Scientist: The target is a Rad60/SUMO-like domain-containing protein from Chenopodiaceae, possibly just one domain of it: MGTPPIQHINQDSATEVKLESAKNLVTLKVQAGDDHEVYYRVKRDFPLCHMKLDYCNRLGLEYGAVRFVYGKAEVPGAKTPDDLMMKNGCTINAWVDKIGG

The starting design is an 85-residue minibinder: SKHIVELEIPPADLAVADKVLAIIEEGKRKGISPREVKRRIITELRSAGGSKDFIRMVLSEVEQLPPEEVAENIEALLKAMKAHQ

Co-folded model of the target and the binder:
Amino acid sequence: MGTPPIQHINQDSATEVKLESAKNLVTLKVQAGDDHEVYYRVKRDFPLCHMKLDYCNRLGLEYGAVRFVYGKAEVPGAKTPDDLMMKNGCTINAWVDKIGG
Amino acid sequence: SKHIVELEIPPADLAVADKVLAIIEEGKRKGISPREVKRRIITELRSAGGSKDFIRMVLSEVEQLPPEEVAENIEALLKAMKAHQ
Repeated sequence: MGTPPIQHINQDSATEVKLESAKNLVTLKVQAGDDHEVYYRVKRDFPLCHMKLDYCNRLGLEYGAVRFVYGKAEVPGAKTPDDLMMKNGCTINAWVDKIGG
Repeated sequence: SKHIVELEIPPADLAVADKVLAIIEEGKRKGISPREVKRRIITELRSAGGSKDFIRMVLSEVEQLPPEEVAENIEALLKAMKAHQ
């Protein structure tokens, strides 16, 4: 536990907002092989479609050309991290065809 | 490298979202079948003037869903996106 964060929280409303924001966010790792790892901070109650779109755009692929898997199930864009019980550090595996370009 | 991104809906696509939501609401009010509601949403999205990325995303999500799941899931998706404006 670092000293500066503890020393700043007694009266700093920016610190309180940051802590509350962190509770509303989840950090997710999306990977498609070794070279395409991206970490996302997303709201726990926000649909995953924007994360999926951003990842597709980073790969230069159309939305829908990448299949996102968490555990054994494909991740629907309409579902939220809370819907799928995702926690900080969860890994989502992205599957792409080599002809997706 | 690591990228932490907070993702939000572009404001320019709100009009398209509103049109799709209206189709869903009309379907509820008039008892329009799930298959017809899905068809109308797809038709609207194909004719819409929103951004290419937004349209493709919503179309893909709609097309993946069986008709009976479209209204609930797409309504929740679009309302959540609007709430983050």

Where do they meet?

Colleague: The binder's first strand pairs with the target strand carrying Tyr39, Tyr40 and Arg41, and the following loop lies against target His50. Binder helices 3 and 4 cover target Phe46, Pro47, Cys49, Leu53 and Tyr63. These structures, and all changes in binding, are predictions rather than measurements.

Scientist: What happens with E8Y, in that binder loop?

Colleague: The calculation disfavors it. Glu8 has no lasting target contact, yet with tyrosine the binder cannot be placed reliably. The contacts don't explain why.

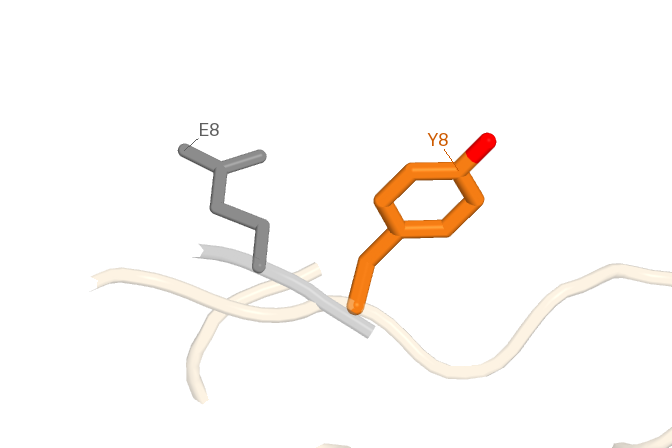
E8Y overlaid on the earlier pose, old side chain gray and new orange, with no target residue (otherwise blue) near enough to draw. In every panel, a dashed line is a polar contact in that particular model; the text counts only contacts that most of the models share.

Scientist: And V5M, in the binder's strand?

Colleague: It comes out about even, so the starting design remains the template for the next step. Val5 rests on target Tyr40 and makes a backbone hydrogen bond with Arg41. Methionine meets target Asp54 instead, the binder shifts, and its Leu7 leaves target Tyr40, Met51 and Asp54.

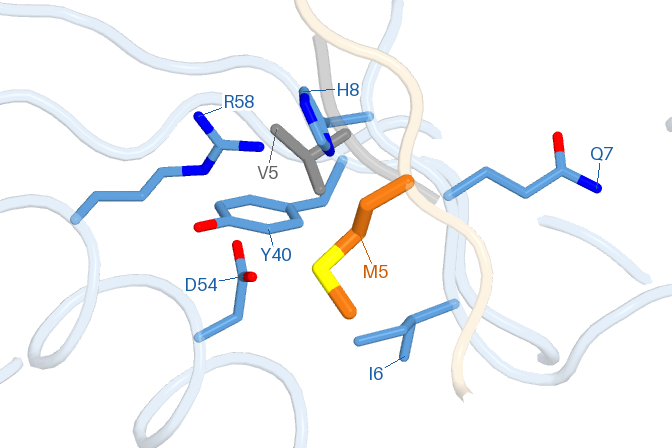
V5M with target residues including Tyr40, Asp54 and Arg58.

Scientist: What about H84V, in helix 4?

Colleague: That is disfavored. His84 lies against target Phe46, whereas valine leaves the pose uncertain. A small branched side chain may be a poor substitute for a ring there.

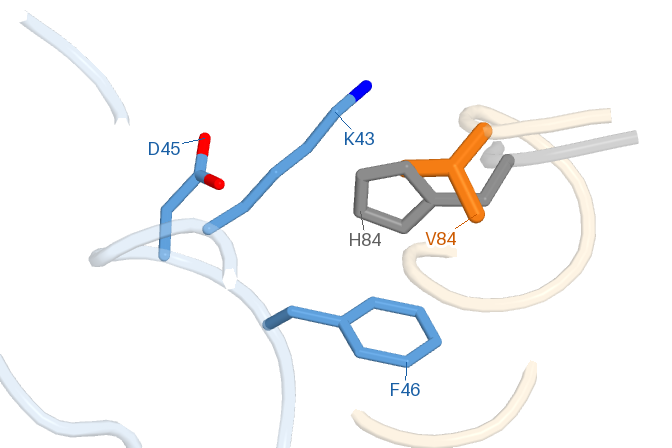
H84V with target Lys43, Asp45 and Phe46.

Scientist: How does E69I fare, in the loop before helix 4?

Colleague: It is favored and joins the template. Neither side chain holds a steady target contact, although binder Glu6 gains packing against target Arg41. Any benefit is presumably indirect.

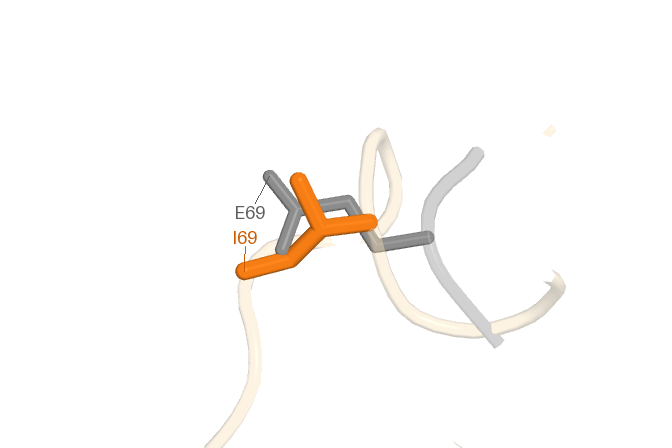
E69I, with no target residue near enough to draw.

Scientist: Then E6T, in the strand?

Colleague: Disfavored by the calculation. Glu6 packs against target Arg41 and forms a salt bridge with it. Threonine, shorter and uncharged, does neither, and binder Leu7 also loses target Tyr40.

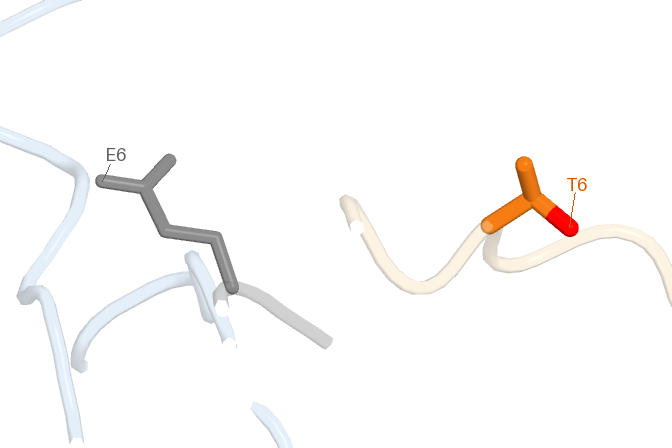
E6T with the old binder overlaid on the new pose and no target residue near enough to draw.

Scientist: What does I9P do in the loop after the strand?

Colleague: The calculation favors it, making the template I9P/E69I. By now Ile9 touches target Phe46, and proline does too. Proline restricts the backbone, so it may steady the loop in a suitable shape.

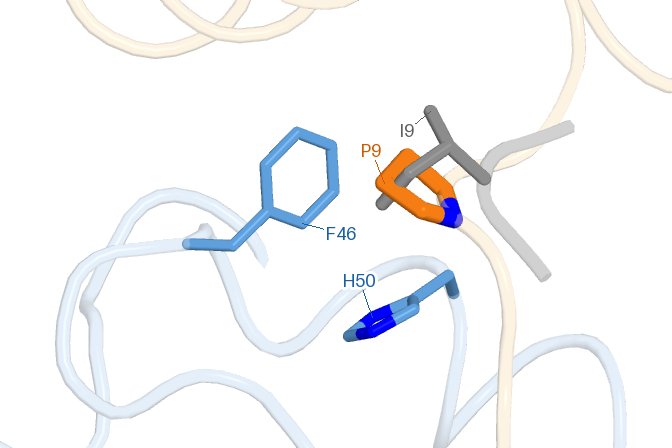
I9P with target Phe46 and His50.

Scientist: And E61H, in helix 3?

Colleague: Strongly disfavored. Glu61 forms a salt bridge with target Lys52, hydrogen-bonds to target Tyr63 and the Gly77 backbone, and packs against those last two residues. Histidine lacks the negative charge that suits this group, and no dependable pose emerges.

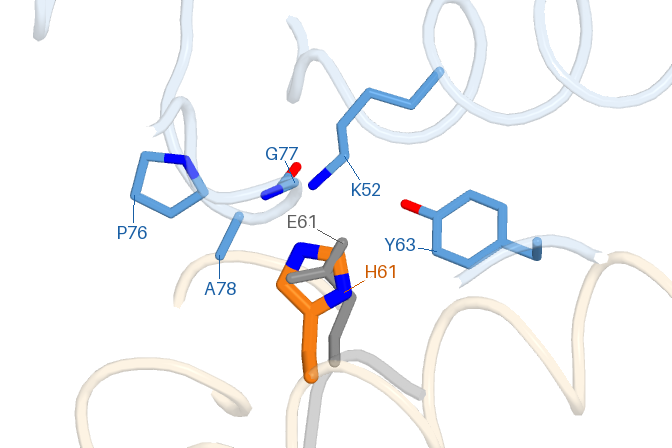
E61H overlaid on the earlier pose, with target residues including Lys52, Tyr63 and Gly77.

Scientist: How does E6T do on the current template?

Colleague: Here it is heavily disfavored. The salt bridge to target Arg41 disappears again, the binder moves, and threonine only grazes target Gln7, His8 and Leu19. Binder Met57 gains target His50 while binder Pro10 loses it. Both E6T steps suggest that the charge pair helps position the strand.

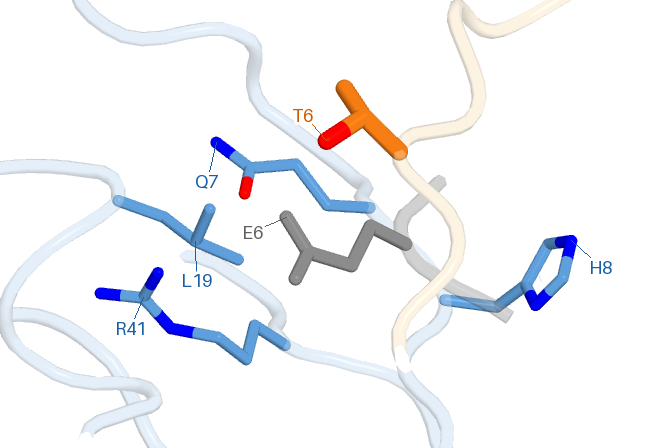
E6T with target Gln7, His8, Leu19 and Arg41.

Scientist: What about L77H, in helix 4?

Colleague: The calculation strongly disfavors it. Leu77 sits against target Pro47, Cys49 and Ala78, and with histidine there is no trustworthy placement. This largely nonpolar patch probably accommodates a polar ring poorly.

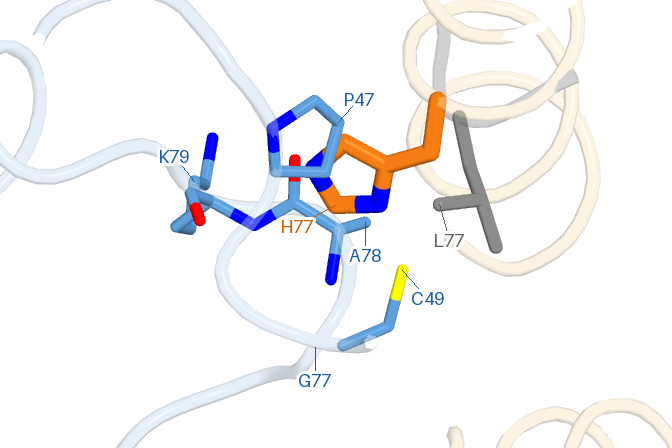
L77H overlaid on the earlier pose, with target residues including Pro47, Cys49 and Ala78.

Scientist: And the loop mutation P10N?

Colleague: It is disfavored by a wide margin. Pro10 leans on target His50, while asparagine leaves the binder's position unresolved. It may cost both the ring's packing and the loop's stiffness.

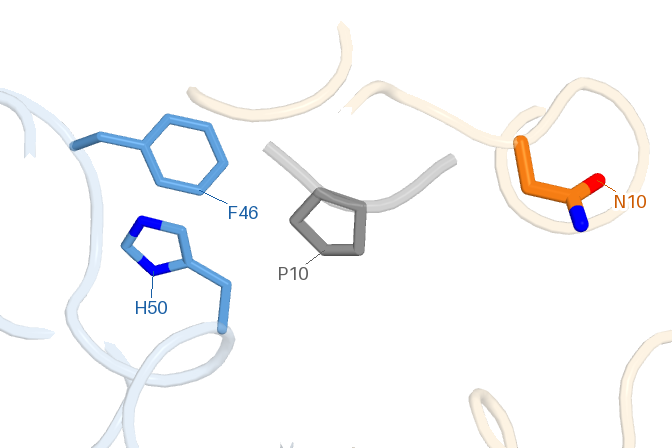
P10N overlaid on the earlier pose, with target Phe46 and His50.

Scientist: What does E61R give?

Colleague: A strongly disfavored design. Glutamate's network with target Lys52, Tyr63 and Gly77 gives way to a salt bridge with target Asp83 in a shifted pose. Binder Asp13 gains a hydrogen bond to target His50, but binder Ser60, Ala80 and His84 lose target Tyr63, Pro47 and Phe46, respectively. Arginine is plausibly repelled by the target's Lys52.

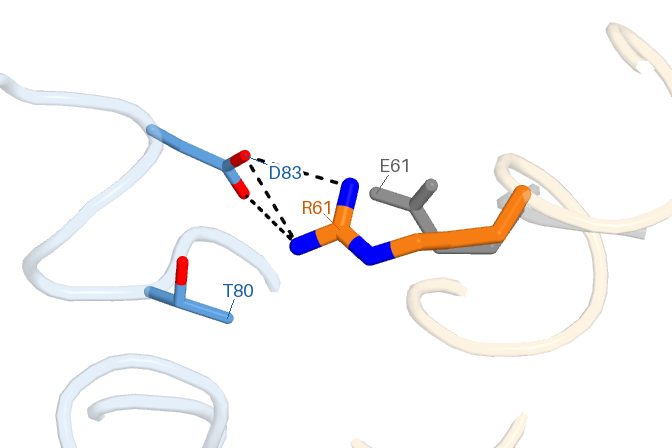
E61R with the old binder overlaid on the new pose, beside target Thr80 and Asp83.

Scientist: How about L77I?

Colleague: That is favored by the calculation and enters the template. Isoleucine keeps target Cys49 and Ala78 and trades Pro47 for Gly77, while binder Asp53 gains a hydrogen bond to target Asn57. The side chain stays nonpolar, and its different branching may fit the patch better.

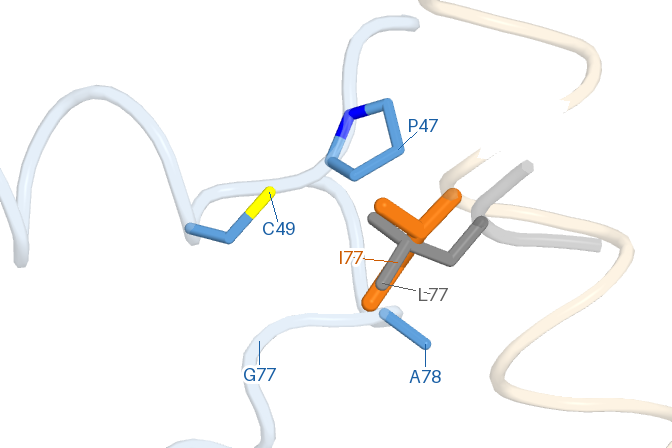
L77I with target Pro47, Cys49, Gly77 and Ala78.

Scientist: And E61H with that isoleucine in place?

Colleague: Again the calculation strongly disfavors it. This time histidine touches target Cys49, Tyr63 and Gly77 and keeps the Tyr63 hydrogen bond, but lacks the Lys52 salt bridge and the bond to the Gly77 backbone. Binder Ile77 and Met81 gain contacts, while binder Leu7 loses target Arg41 and Val42, and binder Pro9 loses target Phe46. Packing apparently cannot replace the carboxylate.

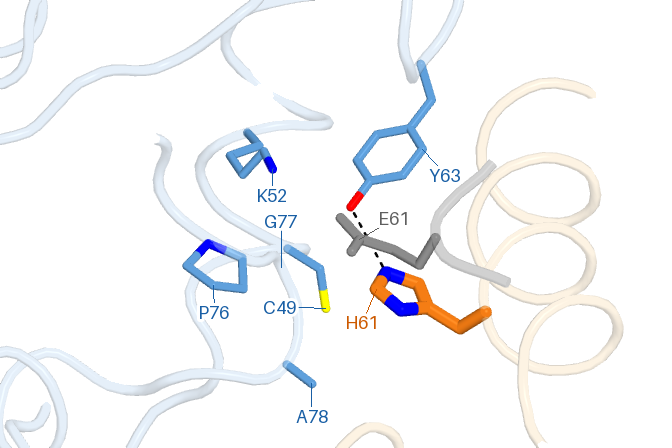
E61H with target residues including Cys49, Lys52, Tyr63 and Gly77.

Scientist: What happens with E8N, back in the loop?

Colleague: Essentially no change, and the template keeps Glu8. Glutamate only brushes target His50, and asparagine has no persistent partner, so little seems at stake in this exchange.

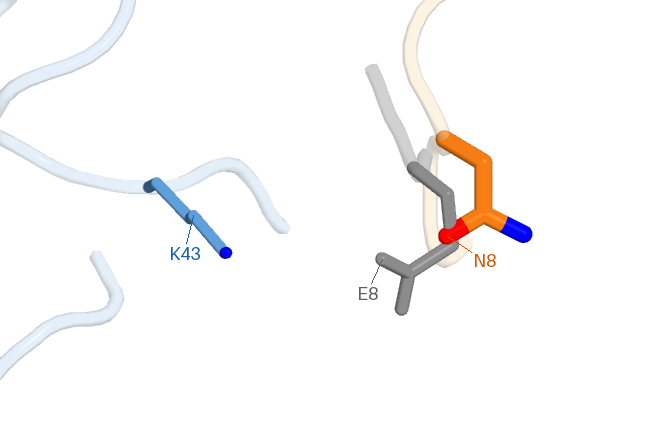
E8N with target Lys43.

Scientist: And I4E, in the strand?

Colleague: It is heavily disfavored. Ile4 lies across target Tyr39 and Arg41, whereas glutamate just skims target His8 in an altered pose. Binder Lys2 loses target Tyr39, and binder Val5 loses its backbone bond to that residue and its packing on target Tyr40. Binder His84 picks up target Lys43. Isoleucine's nonpolar packing probably supports the strand pairing.

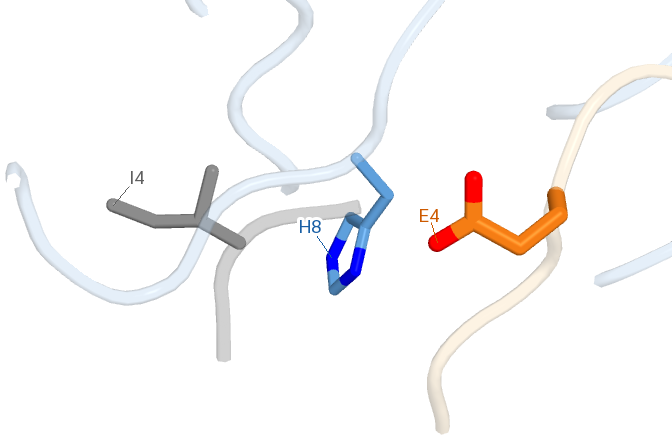
I4E with the old binder overlaid on the new pose, beside target His8.

Scientist: What about I4W at the same position?

Colleague: Strongly disfavored as well. Tryptophan settles against target Gln7, and binder Lys2 and Val5 lose the same contacts. In the displaced pose, binder Val5 meets target Ile6, and binder Leu7 meets target Pro5 and Phe46. Hydrophobicity alone seems insufficient: isoleucine's compact, beta-branched shape, which suits strands, may matter too.

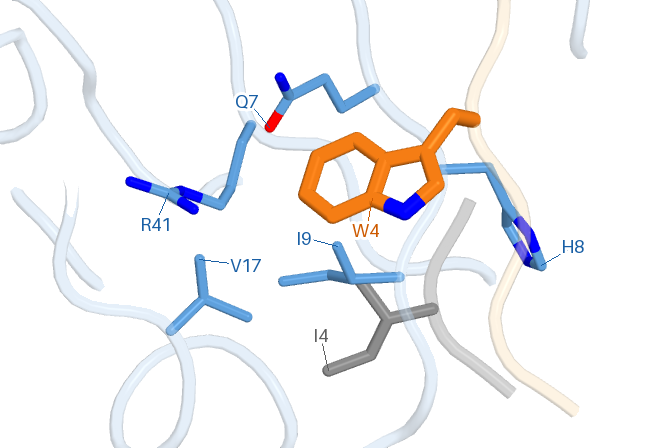
I4W with the old binder overlaid on the new pose, among target residues including Gln7, His8 and Arg41.

Scientist: How does L7A fare, just past the strand?

Colleague: The calculation disfavors it sharply. Leu7 nestles among target Tyr40, Val42, His50, Met51 and Asp54, and its backbone bonds to Arg41. Alanine holds none of these. The binder shifts, its Ile4 leaves target Tyr39, and its Val5 loses backbone bonds to target Tyr39 and Arg41, although its His84 gains target Lys43. Leucine likely anchors the binder between the target's strand and helix.

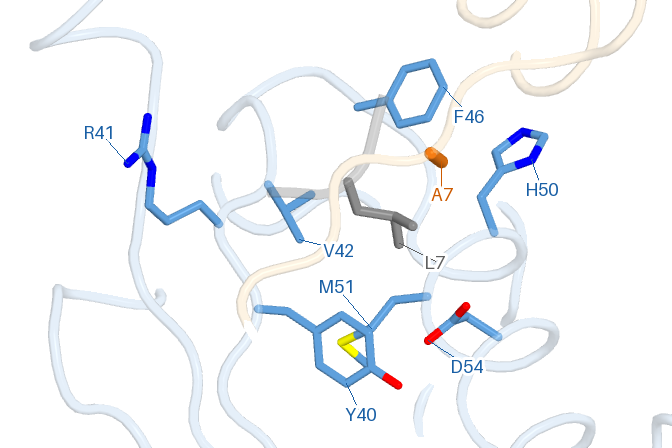
L7A with target residues including Tyr40, Val42, His50, Met51 and Asp54.

Scientist: Which design comes out best overall?

Colleague: I9P/E69I/L77I, which the calculation strongly favors over the start, with a confidently predicted interface: SKHIVELEPPPADLAVADKVLAIIEEGKRKGISPREVKRRIITELRSAGGSKDFIRMVLSEVEQLPPEIVAENIEAILKAMKAHQ

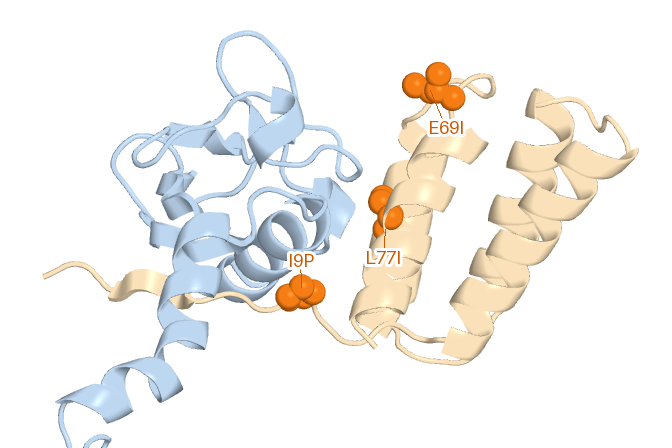
The final complex, target pale blue and binder pale orange, with the side chains changed by I9P/E69I/L77I as orange spheres.

Scientist: So what does this target want from a binder?

Colleague: The predictions favor a strand paired with target Tyr39 through Arg41. On the binder, that means compact, nonpolar Ile4, acidic Glu6 beside target Arg41, and Leu7 filling the space between target strand and helix. They also favor binder prolines at 9 and 10, against target Phe46 and His50.

In the binder's helices, they favor Glu61 facing target Lys52, Tyr63 and Gly77, and an aliphatic residue at 77, preferably isoleucine, against target Cys49 and Ala78. Binder Ile69 is favored without a steady contact.

They argue against charge or great bulk at binder position 4, threonine at 6, alanine at 7, tyrosine at 8, asparagine at 10, histidine or arginine at 61, histidine at 77 and, at least in the starting design, valine at 84.